# Substitutions in a minibinder against RraB

The target was the ribonuclease E inhibitor RraB from Gilliamella.

Target sequence: MKDQILLAQQNTLEIIENLLQDGSDPHALYIIEHHISSQHFDKLEKVAVEAYKLGYEATDPDEDIDDAGNAIIGFDIVAECPLDAKLINAQIEQIVTLANQFGVHYDGWGTYFEDGSDEIFDDIFEEETLH

Starting binder sequence: PPPGAQPAMTAAEFPVMLELYHWLRRRYRAALAETGDENNPRVRELREAADYLEARARRFLRWELARAGLLPDIKPYGPPQ

A model of the two together, with the target as the first chain:
């Protein structure tokens, strides 16, 4: 288990460095998506329940094909995190621990670029004129 | 709560917080017009409060998109799925 956690955590500093080099806001909160997968949906569901108790969200499951051509089910366990390796690695440790406990695969984590701009929402935050 | 997370804004809270945000922005503009000074303590306090609510509300909307599967399918940062 500790070796699997360390393996899952090994890329965090590189991912953060790449985000910062690309101009990410170092003070933003990022949506961190931890991907889990299994051929057994009941095991994935148990992980999702335990992650929910810890305060995470879960995406709807998707079906896919693994490298051997077998059907596999997966979804993301999601939370916010600052761009801080200690905090992201603490999330990874929690989710890898749950994945191992219930016998599902931890596929890694990812996030989306955040520069403080979400133009698609700008109309919602436009000021109304009062007279 | 997950390490590094802030308390999530709920769907029930979002419309109330959005109304408060717009009220704070109106107050900010009025205070700025009266003082002419972005560094006035009242102007700064109103700006910072509105900015905080905007950031929280924008995060709520991104979470709604994420749950609905409407964010991009490919994450630009992270290992392959």
């Amino acid at each position: 288990m500790k070796d699997q956690i360390l393996l899952a955590q090994q890329n965090t500093l590189e991912i953060i460095e790449n985000l910062l080099q690309d101009g990410s806001d170092p003070h933003a909160l990022y949506i961190i998506e931890h991907h889990i997968s299994s051929q057994h949906f009941d095991k994935l569901e148990k992980v999702a329940v335990e992650a929910y108790k810890l305060g995470y969200e879960a995406t709807d499951p998707d079906e896919d094909i693994d490298d051997a051509g077998n059907a596999i089910i997966g979804f993301d366990i999601v939370a916010e995190c600052p761009l801080d390796a200690k905090l992201i690695n603490a999330q990874i440790e929690q989710i890898v621990t749950l994945a191992n406990q219930f016998g599902v695969h931890y596929d890694g984590w990812g996030t989306y670029f955040e520069d403080g701009s979400d133009e698609i929402f700008d109309d919602i935050f436009e000021e109304e004129t009062l007279h | 709560p997950p390490p590094g997370a802030q308390p999530a804004m709920t769907a029930a809270e979002f419309p109330v917080m959005l109304e408060l945000y717009h009220w704070l922005r109106r107050r900010y503009r009025a205070a700025l017009a009266e003082t002419g000074d972005e560094n006035n303590p009242r102007v700064r306090e109103l700006r910072e409060a509105a900015d905080y609510l905007e950031a929280r509300a924008r995060r709520f909307l991104r979470w709604e998109l994420a749950r609905a599967g409407l964010l991009p399918d490919i994450k630009p940062y992270g290992p392959p799925q």

All structures and effects on binding here are computed predictions, not measurements.

## R62→L

Binder R62, in helix 2, formed salt bridges with target E114 and D118 and lay against F121. R62→L was predicted to be a wash, so the parent sequence, meaning the best design so far, stayed unchanged. Leucine kept target F121 and reached Y112, and this hydrophobic contact may have offset the lost charge pairs.

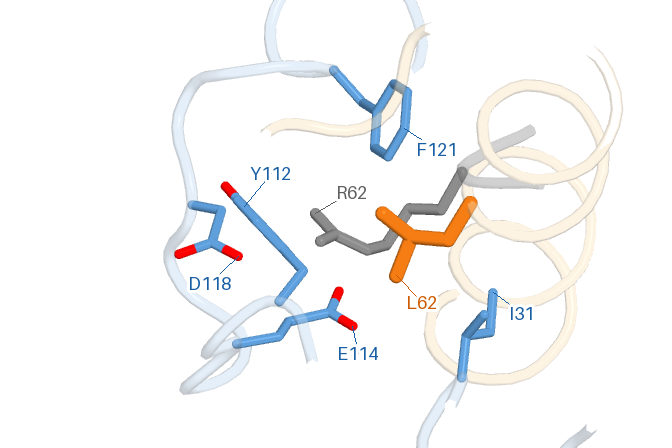
R62→L near target Y112, E114, D118 and F121, with the old side chain gray, the new one orange and target residues blue. Each close-up shows one of several predicted models, with close polar atoms joined by dashes; the discussion ignores those that don't recur across predictions.

## Q81→I

The binder's C-terminal Q81 hydrogen-bonded to target H35. The change to isoleucine was modelled as neutral for binding. Isoleucine found no lasting partner, which suggests that the original hydrogen bond contributed little.

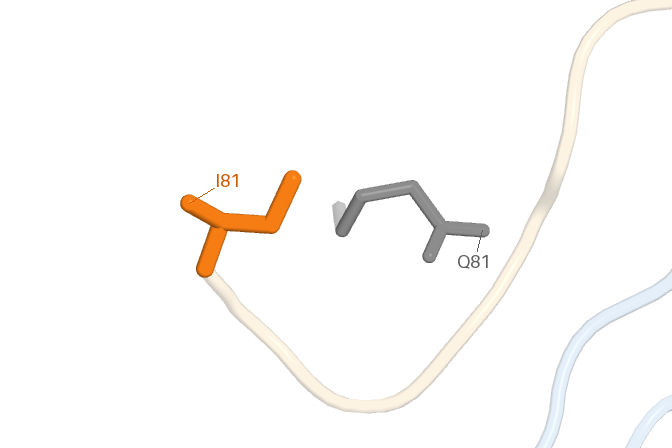
Q81→I, with the old binder laid onto the new pose and no target residue close enough to draw.

## E54→K

Binder E54, in helix 2, rested against target F125. Judged against the parent sequence, the E54→K variant's predicted hold was neither firmer nor looser. Its pose was uncertain, so the contacts could not explain why reversing the charge was tolerated.

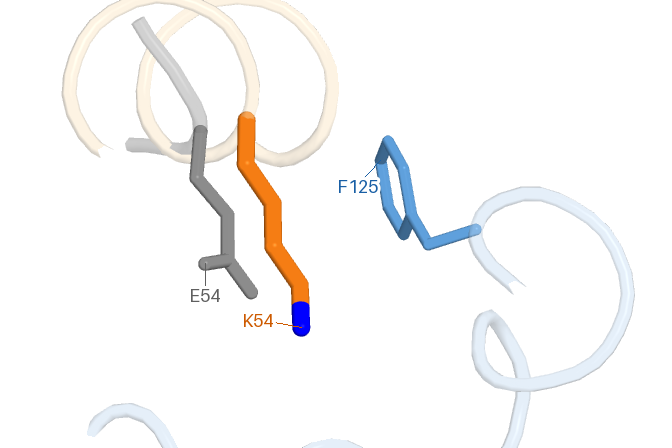
E54→K beside target F125.

## R58→Q

Binder R58, in helix 2, paired with target D122, hydrogen-bonded to the D118 backbone and touched F125. Versus the parent sequence, R58→Q was expected to bind about equally well. No reliable pose emerged, but the result hinted that a positive charge was dispensable here.

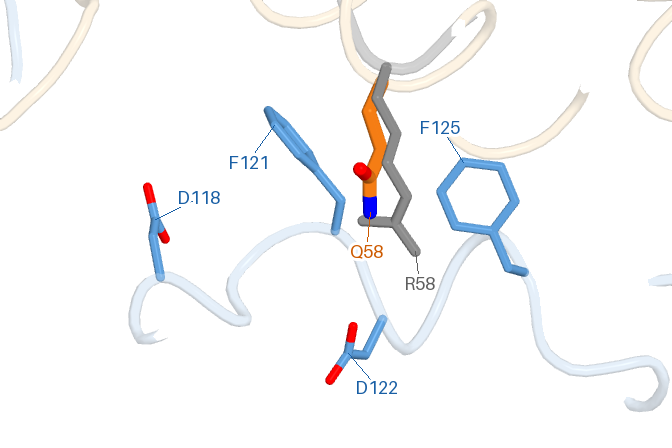
R58→Q among target D118, F121, D122 and F125.

## R58→S

The same binder arginine, with its links to target D118, D122 and F125, was next replaced by serine. This was computed to be an affinity-reducing change. The pose was again unresolved. Perhaps glutamine's longer side chain could partly stand in for arginine where serine was too short.

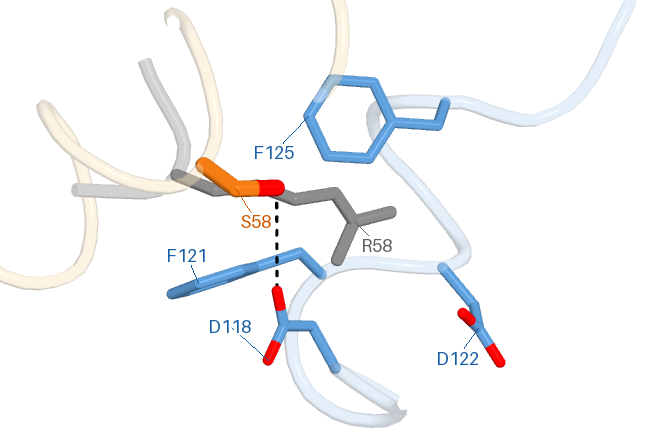
R58→S among target D118, F121, D122 and F125.

## G78→M

G78, in the binder's C-terminal loop, only grazed target I15, W109 and G110. G78→M was likely a wash, according to the prediction. Methionine settled against target I15, but binder W63 lost target E80 and binder Y77 lost target N18, so gains and losses may have cancelled.

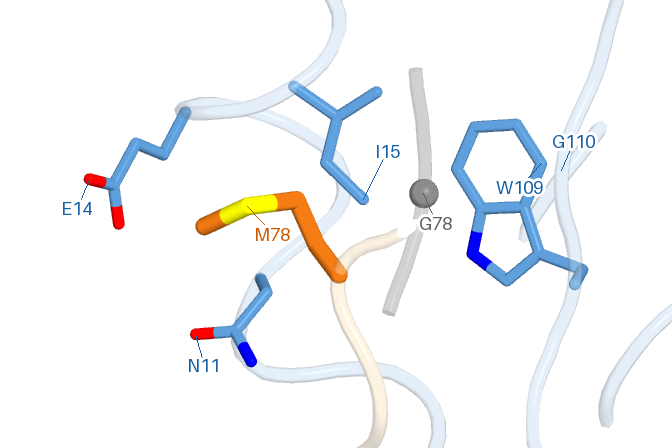
G78→M near target I15, W109 and G110.

## I74→V

Binder I74, in the same loop, made only glancing contact with target Y112. The change to valine was predicted to help binding greatly, and this variant became the parent sequence.

Valine, also β-branched but a carbon smaller, nestled against target Y112. Far along the binder chain, Q6 left target L29 and formed hydrogen bonds with E80, including a backbone pairing. The smaller side chain may have let the binder seat itself better overall, so the gain need not have been purely local.

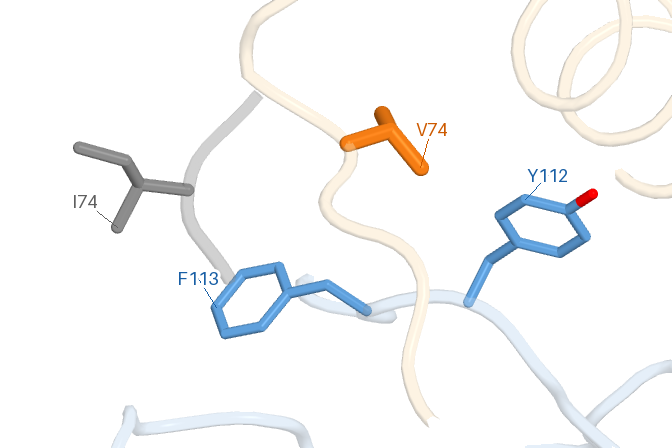
I74→V beside target Y112 and F113, with the old binder laid onto the new pose.

## K75→P

The binder's neighbouring K75 made a salt bridge with target D22 and a backbone hydrogen bond with F113. Compared with the parent sequence, the K75→P variant's modelled hold was far looser.

Proline touched target G110, T111 and Y112 but kept neither polar interaction, and binder Q6 lost its bonds to target E80. Proline has no charge or backbone NH and restricts the chain's shape, any of which could have disrupted this loop's pairing with the target.

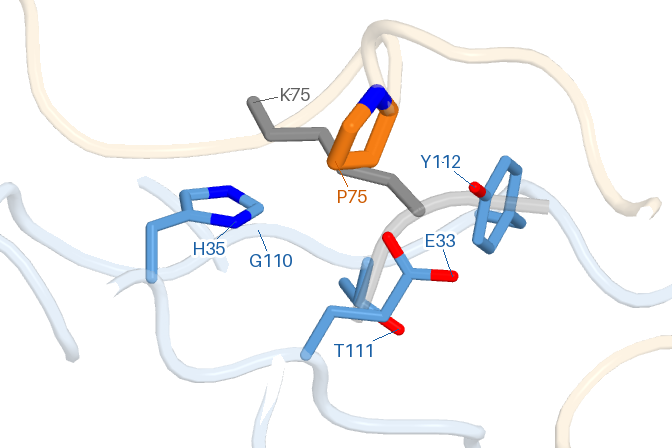
K75→P near target G110, T111 and Y112, with the old binder laid onto the new pose.

## V74→R

Binder V74, sitting against target Y112, was changed to arginine. Versus the parent sequence, V74→R was predicted to bind far worse. The variant could not be placed reliably. Since even isoleucine had done much worse than valine, a long, charged side chain probably suited this spot poorly.

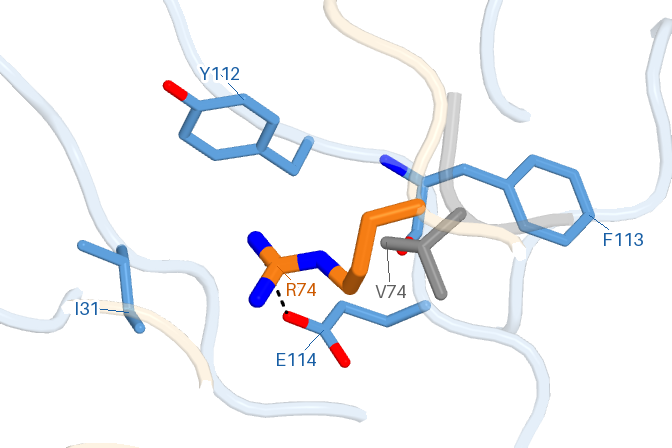
V74→R near target I31, Y112, F113 and E114.

## P76→W

Binder P76, also in the C-terminal loop, leaned on target Y112. P76→W was computed to be an affinity-enhancing change and was carried forward alongside V74.

Tryptophan kept target Y112 and extended across E33, G110 and T111. Binder W63 also gained target E33, while binder Q81 hydrogen-bonded to target Y112. The broad indole ring likely covered surface that proline could not reach.

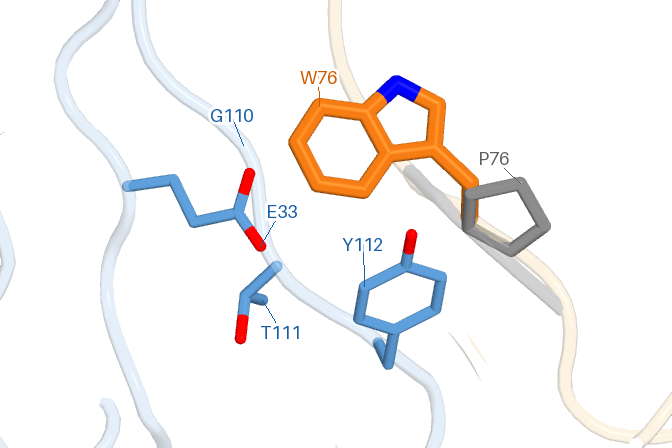
P76→W with target E33, G110, T111 and Y112.

## E54→Q

Binder E54 still lay against target F125 in the new parent sequence. E54→Q came out as a likely wash in the prediction. Glutamine preserved that contact. Together with the lysine variant, this suggested that charge mattered little at position 54.

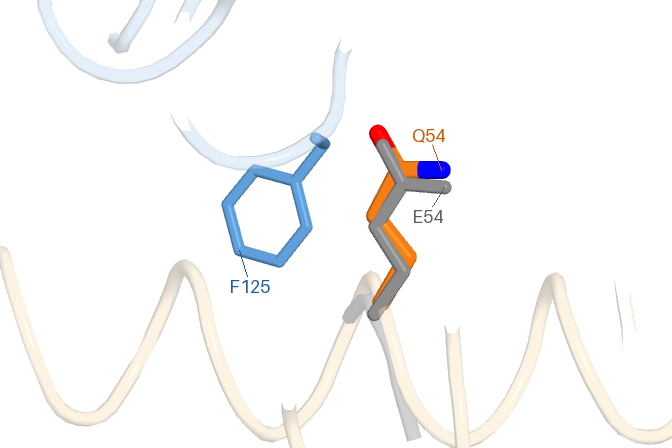
E54→Q beside target F125.

## R26→Y

Binder R26, in helix 1, just brushed target L130. The change to tyrosine was predicted to be neutral for binding. The ring made no consistent contact, probably because this position lay at the rim of the interface.

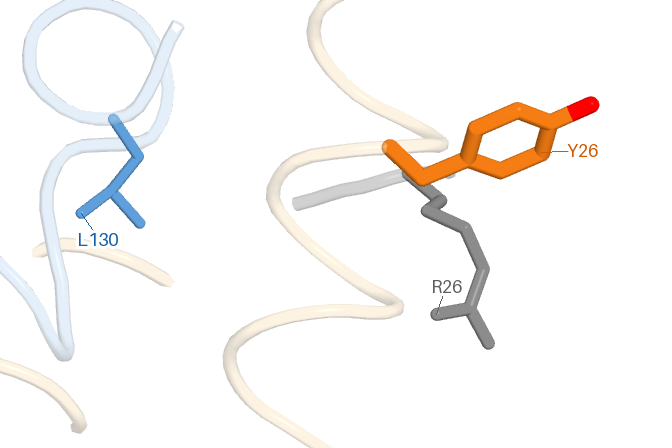
R26→Y near target L130.

## L18→N

Binder L18, in helix 1, made hydrophobic contact with target I124 and F125. Judged against the parent sequence, the L18→N variant's expected hold was looser. Asparagine scarcely reached target F125, and binder H22 also lost its contact with that ring. A polar amide was presumably a poor replacement for leucine against this greasy patch.

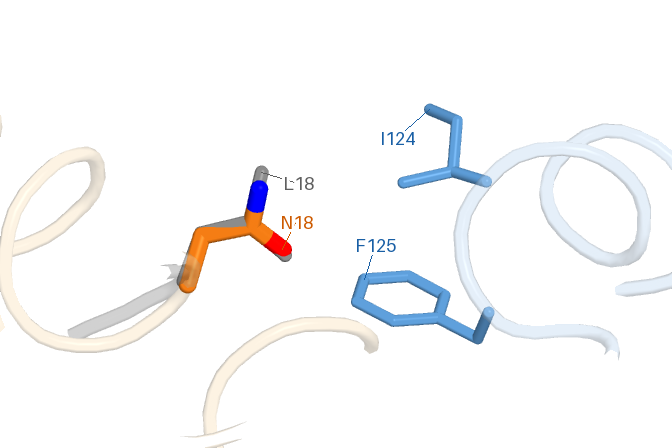
L18→N beside target I124 and F125.

## A57→L

Binder A57 touched the same target F125 from helix 2. Versus the parent sequence, A57→L was modelled to bind about as well. Leucine contacted F125 and added no partners, so alanine may already have supplied what this position could offer.

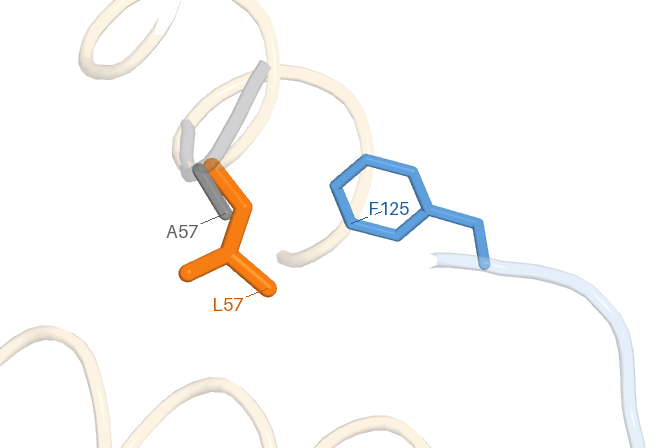
A57→L beside target F125.

## R62→L with V74 and W76 in place

By now binder R62 formed salt bridges with target E114 and D115, hydrogen-bonded to the backbones of F113 and S117, and touched F121. In this background, R62→L was predicted to be an affinity-reducing change.

Leucine lay against target D118 and F121 but could not reproduce the polar network. The same substitution had been neutral in the starting design, where arginine lacked those backbone bonds and leucine reached target Y112. Its cost therefore seemed to depend on how the surrounding interface was arranged.

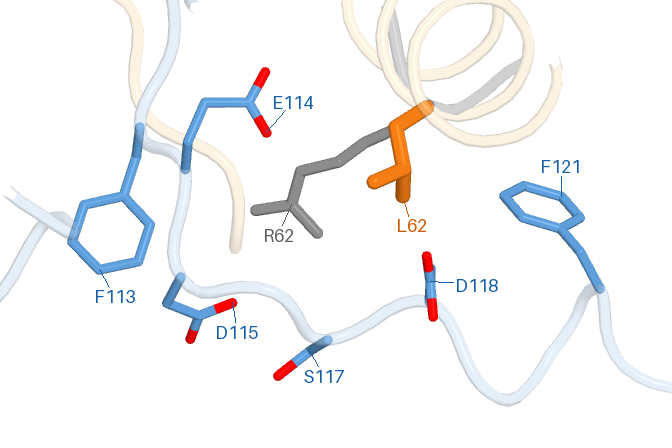
R62→L among target F113, E114, D115, S117, D118 and F121.

## Y77→A

Binder Y77, in the C-terminal loop, lay against target N18, L19, D22 and F113. It also hydrogen-bonded to D22 and paired backbones with T111. Y77→A was predicted to be a major setback. No dependable pose was obtained, but removing both the ring and its hydroxyl plausibly deprived the loop of an anchor.

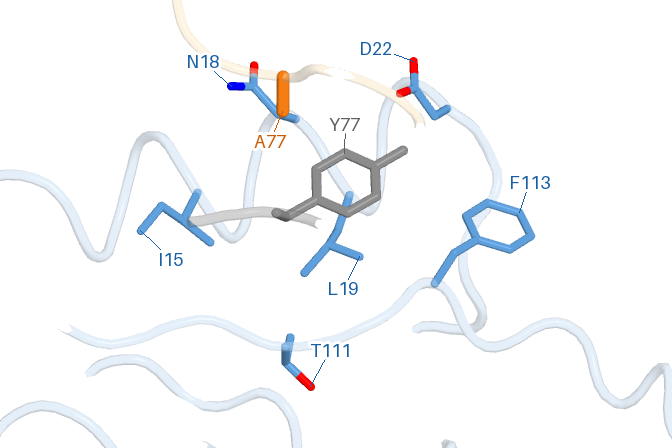
Y77→A near target N18, L19, D22, T111 and F113, with the variant laid onto the earlier design's pose.

## P7→R

P7, in the binder's N-terminal loop, only skimmed target G55 and E80. The change to arginine was computed to help binding, and it joined V74 and W76 in the parent sequence.

Arginine formed a salt bridge with target E57. The tip of the chain also shifted, with binder P1 taking over target G55 and Y56 from binder P2. The new charge pair was a likely cause, although removing proline's backbone constraint may have contributed.

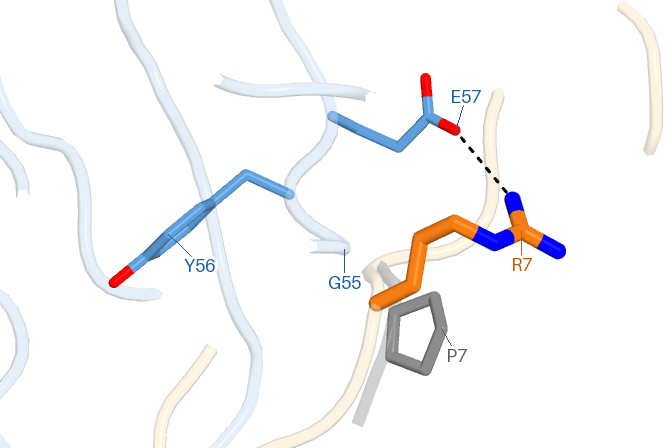
P7→R near target G55, Y56 and E57.

## P79→A

Binder P79, near the C-terminus, rested on target G108. Relative to the parent sequence, the P79→A variant's predicted hold was essentially unchanged, and proline stayed. Alanine kept target G108 and added a backbone hydrogen bond with W109. That bond may have been offset by greater flexibility in the loop.

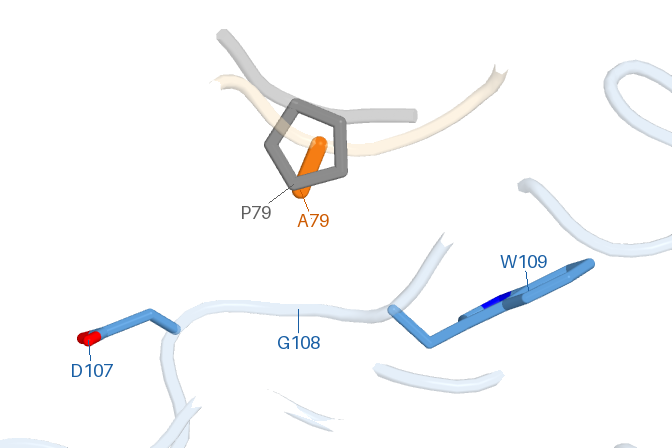
P79→A beside target D107, G108 and W109.

## P7→R + I74→V + P76→W

The best design overall combined these substitutions. It was predicted to bind far better than the starting design, and its interface was modelled with confidence.

Final binder sequence: PPPGAQRAMTAAEFPVMLELYHWLRRRYRAALAETGDENNPRVRELREAADYLEARARRFLRWELARAGLLPDVKWYGPPQ

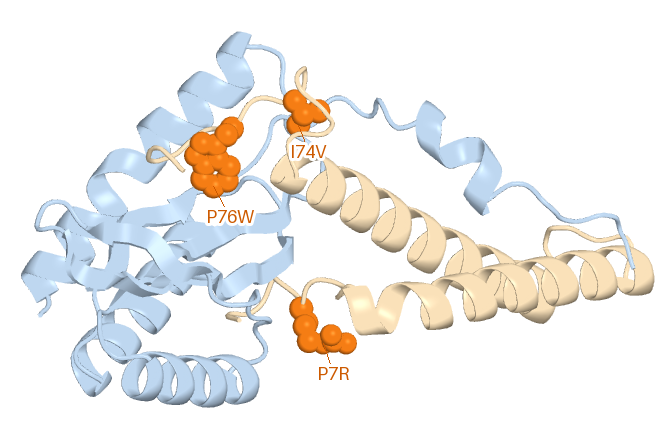
The final complex, with the target pale blue, the binder pale orange and the side chains from P7→R + I74→V + P76→W as orange spheres.

## What this target wants from a binder

The predictions favored a binder loop fitted closely along target G110 to F113. That meant a compact valine at binder position 74 against target Y112, a lysine at 75 reaching target D22, a broad aromatic at 76, and a tyrosine at 77 against target N18, L19 and D22. Arginine at 74, proline at 75 and alanine at 77 brought the largest predicted losses.

Around target F121, I124 and F125, the predictions favored hydrophobic contact from the binder's helices, notably leucine over asparagine at 18. The nearby acidic residues were best met by long polar side chains: arginine or glutamine at binder position 58, and arginine at 62 once V74 and W76 were present. Serine at 58 and leucine at 62 are choices to avoid. In the binder's N-terminal loop, arginine at 7 was favored opposite target E57.

Binder positions 26, 54, 57, 78, 79 and 81 tolerated the substitutions tried without a predicted gain. Extra bulk alone was not rewarded there, so the predictions favor preserving the anchoring residues and matching each new side chain's size and charge to a specific part of the target.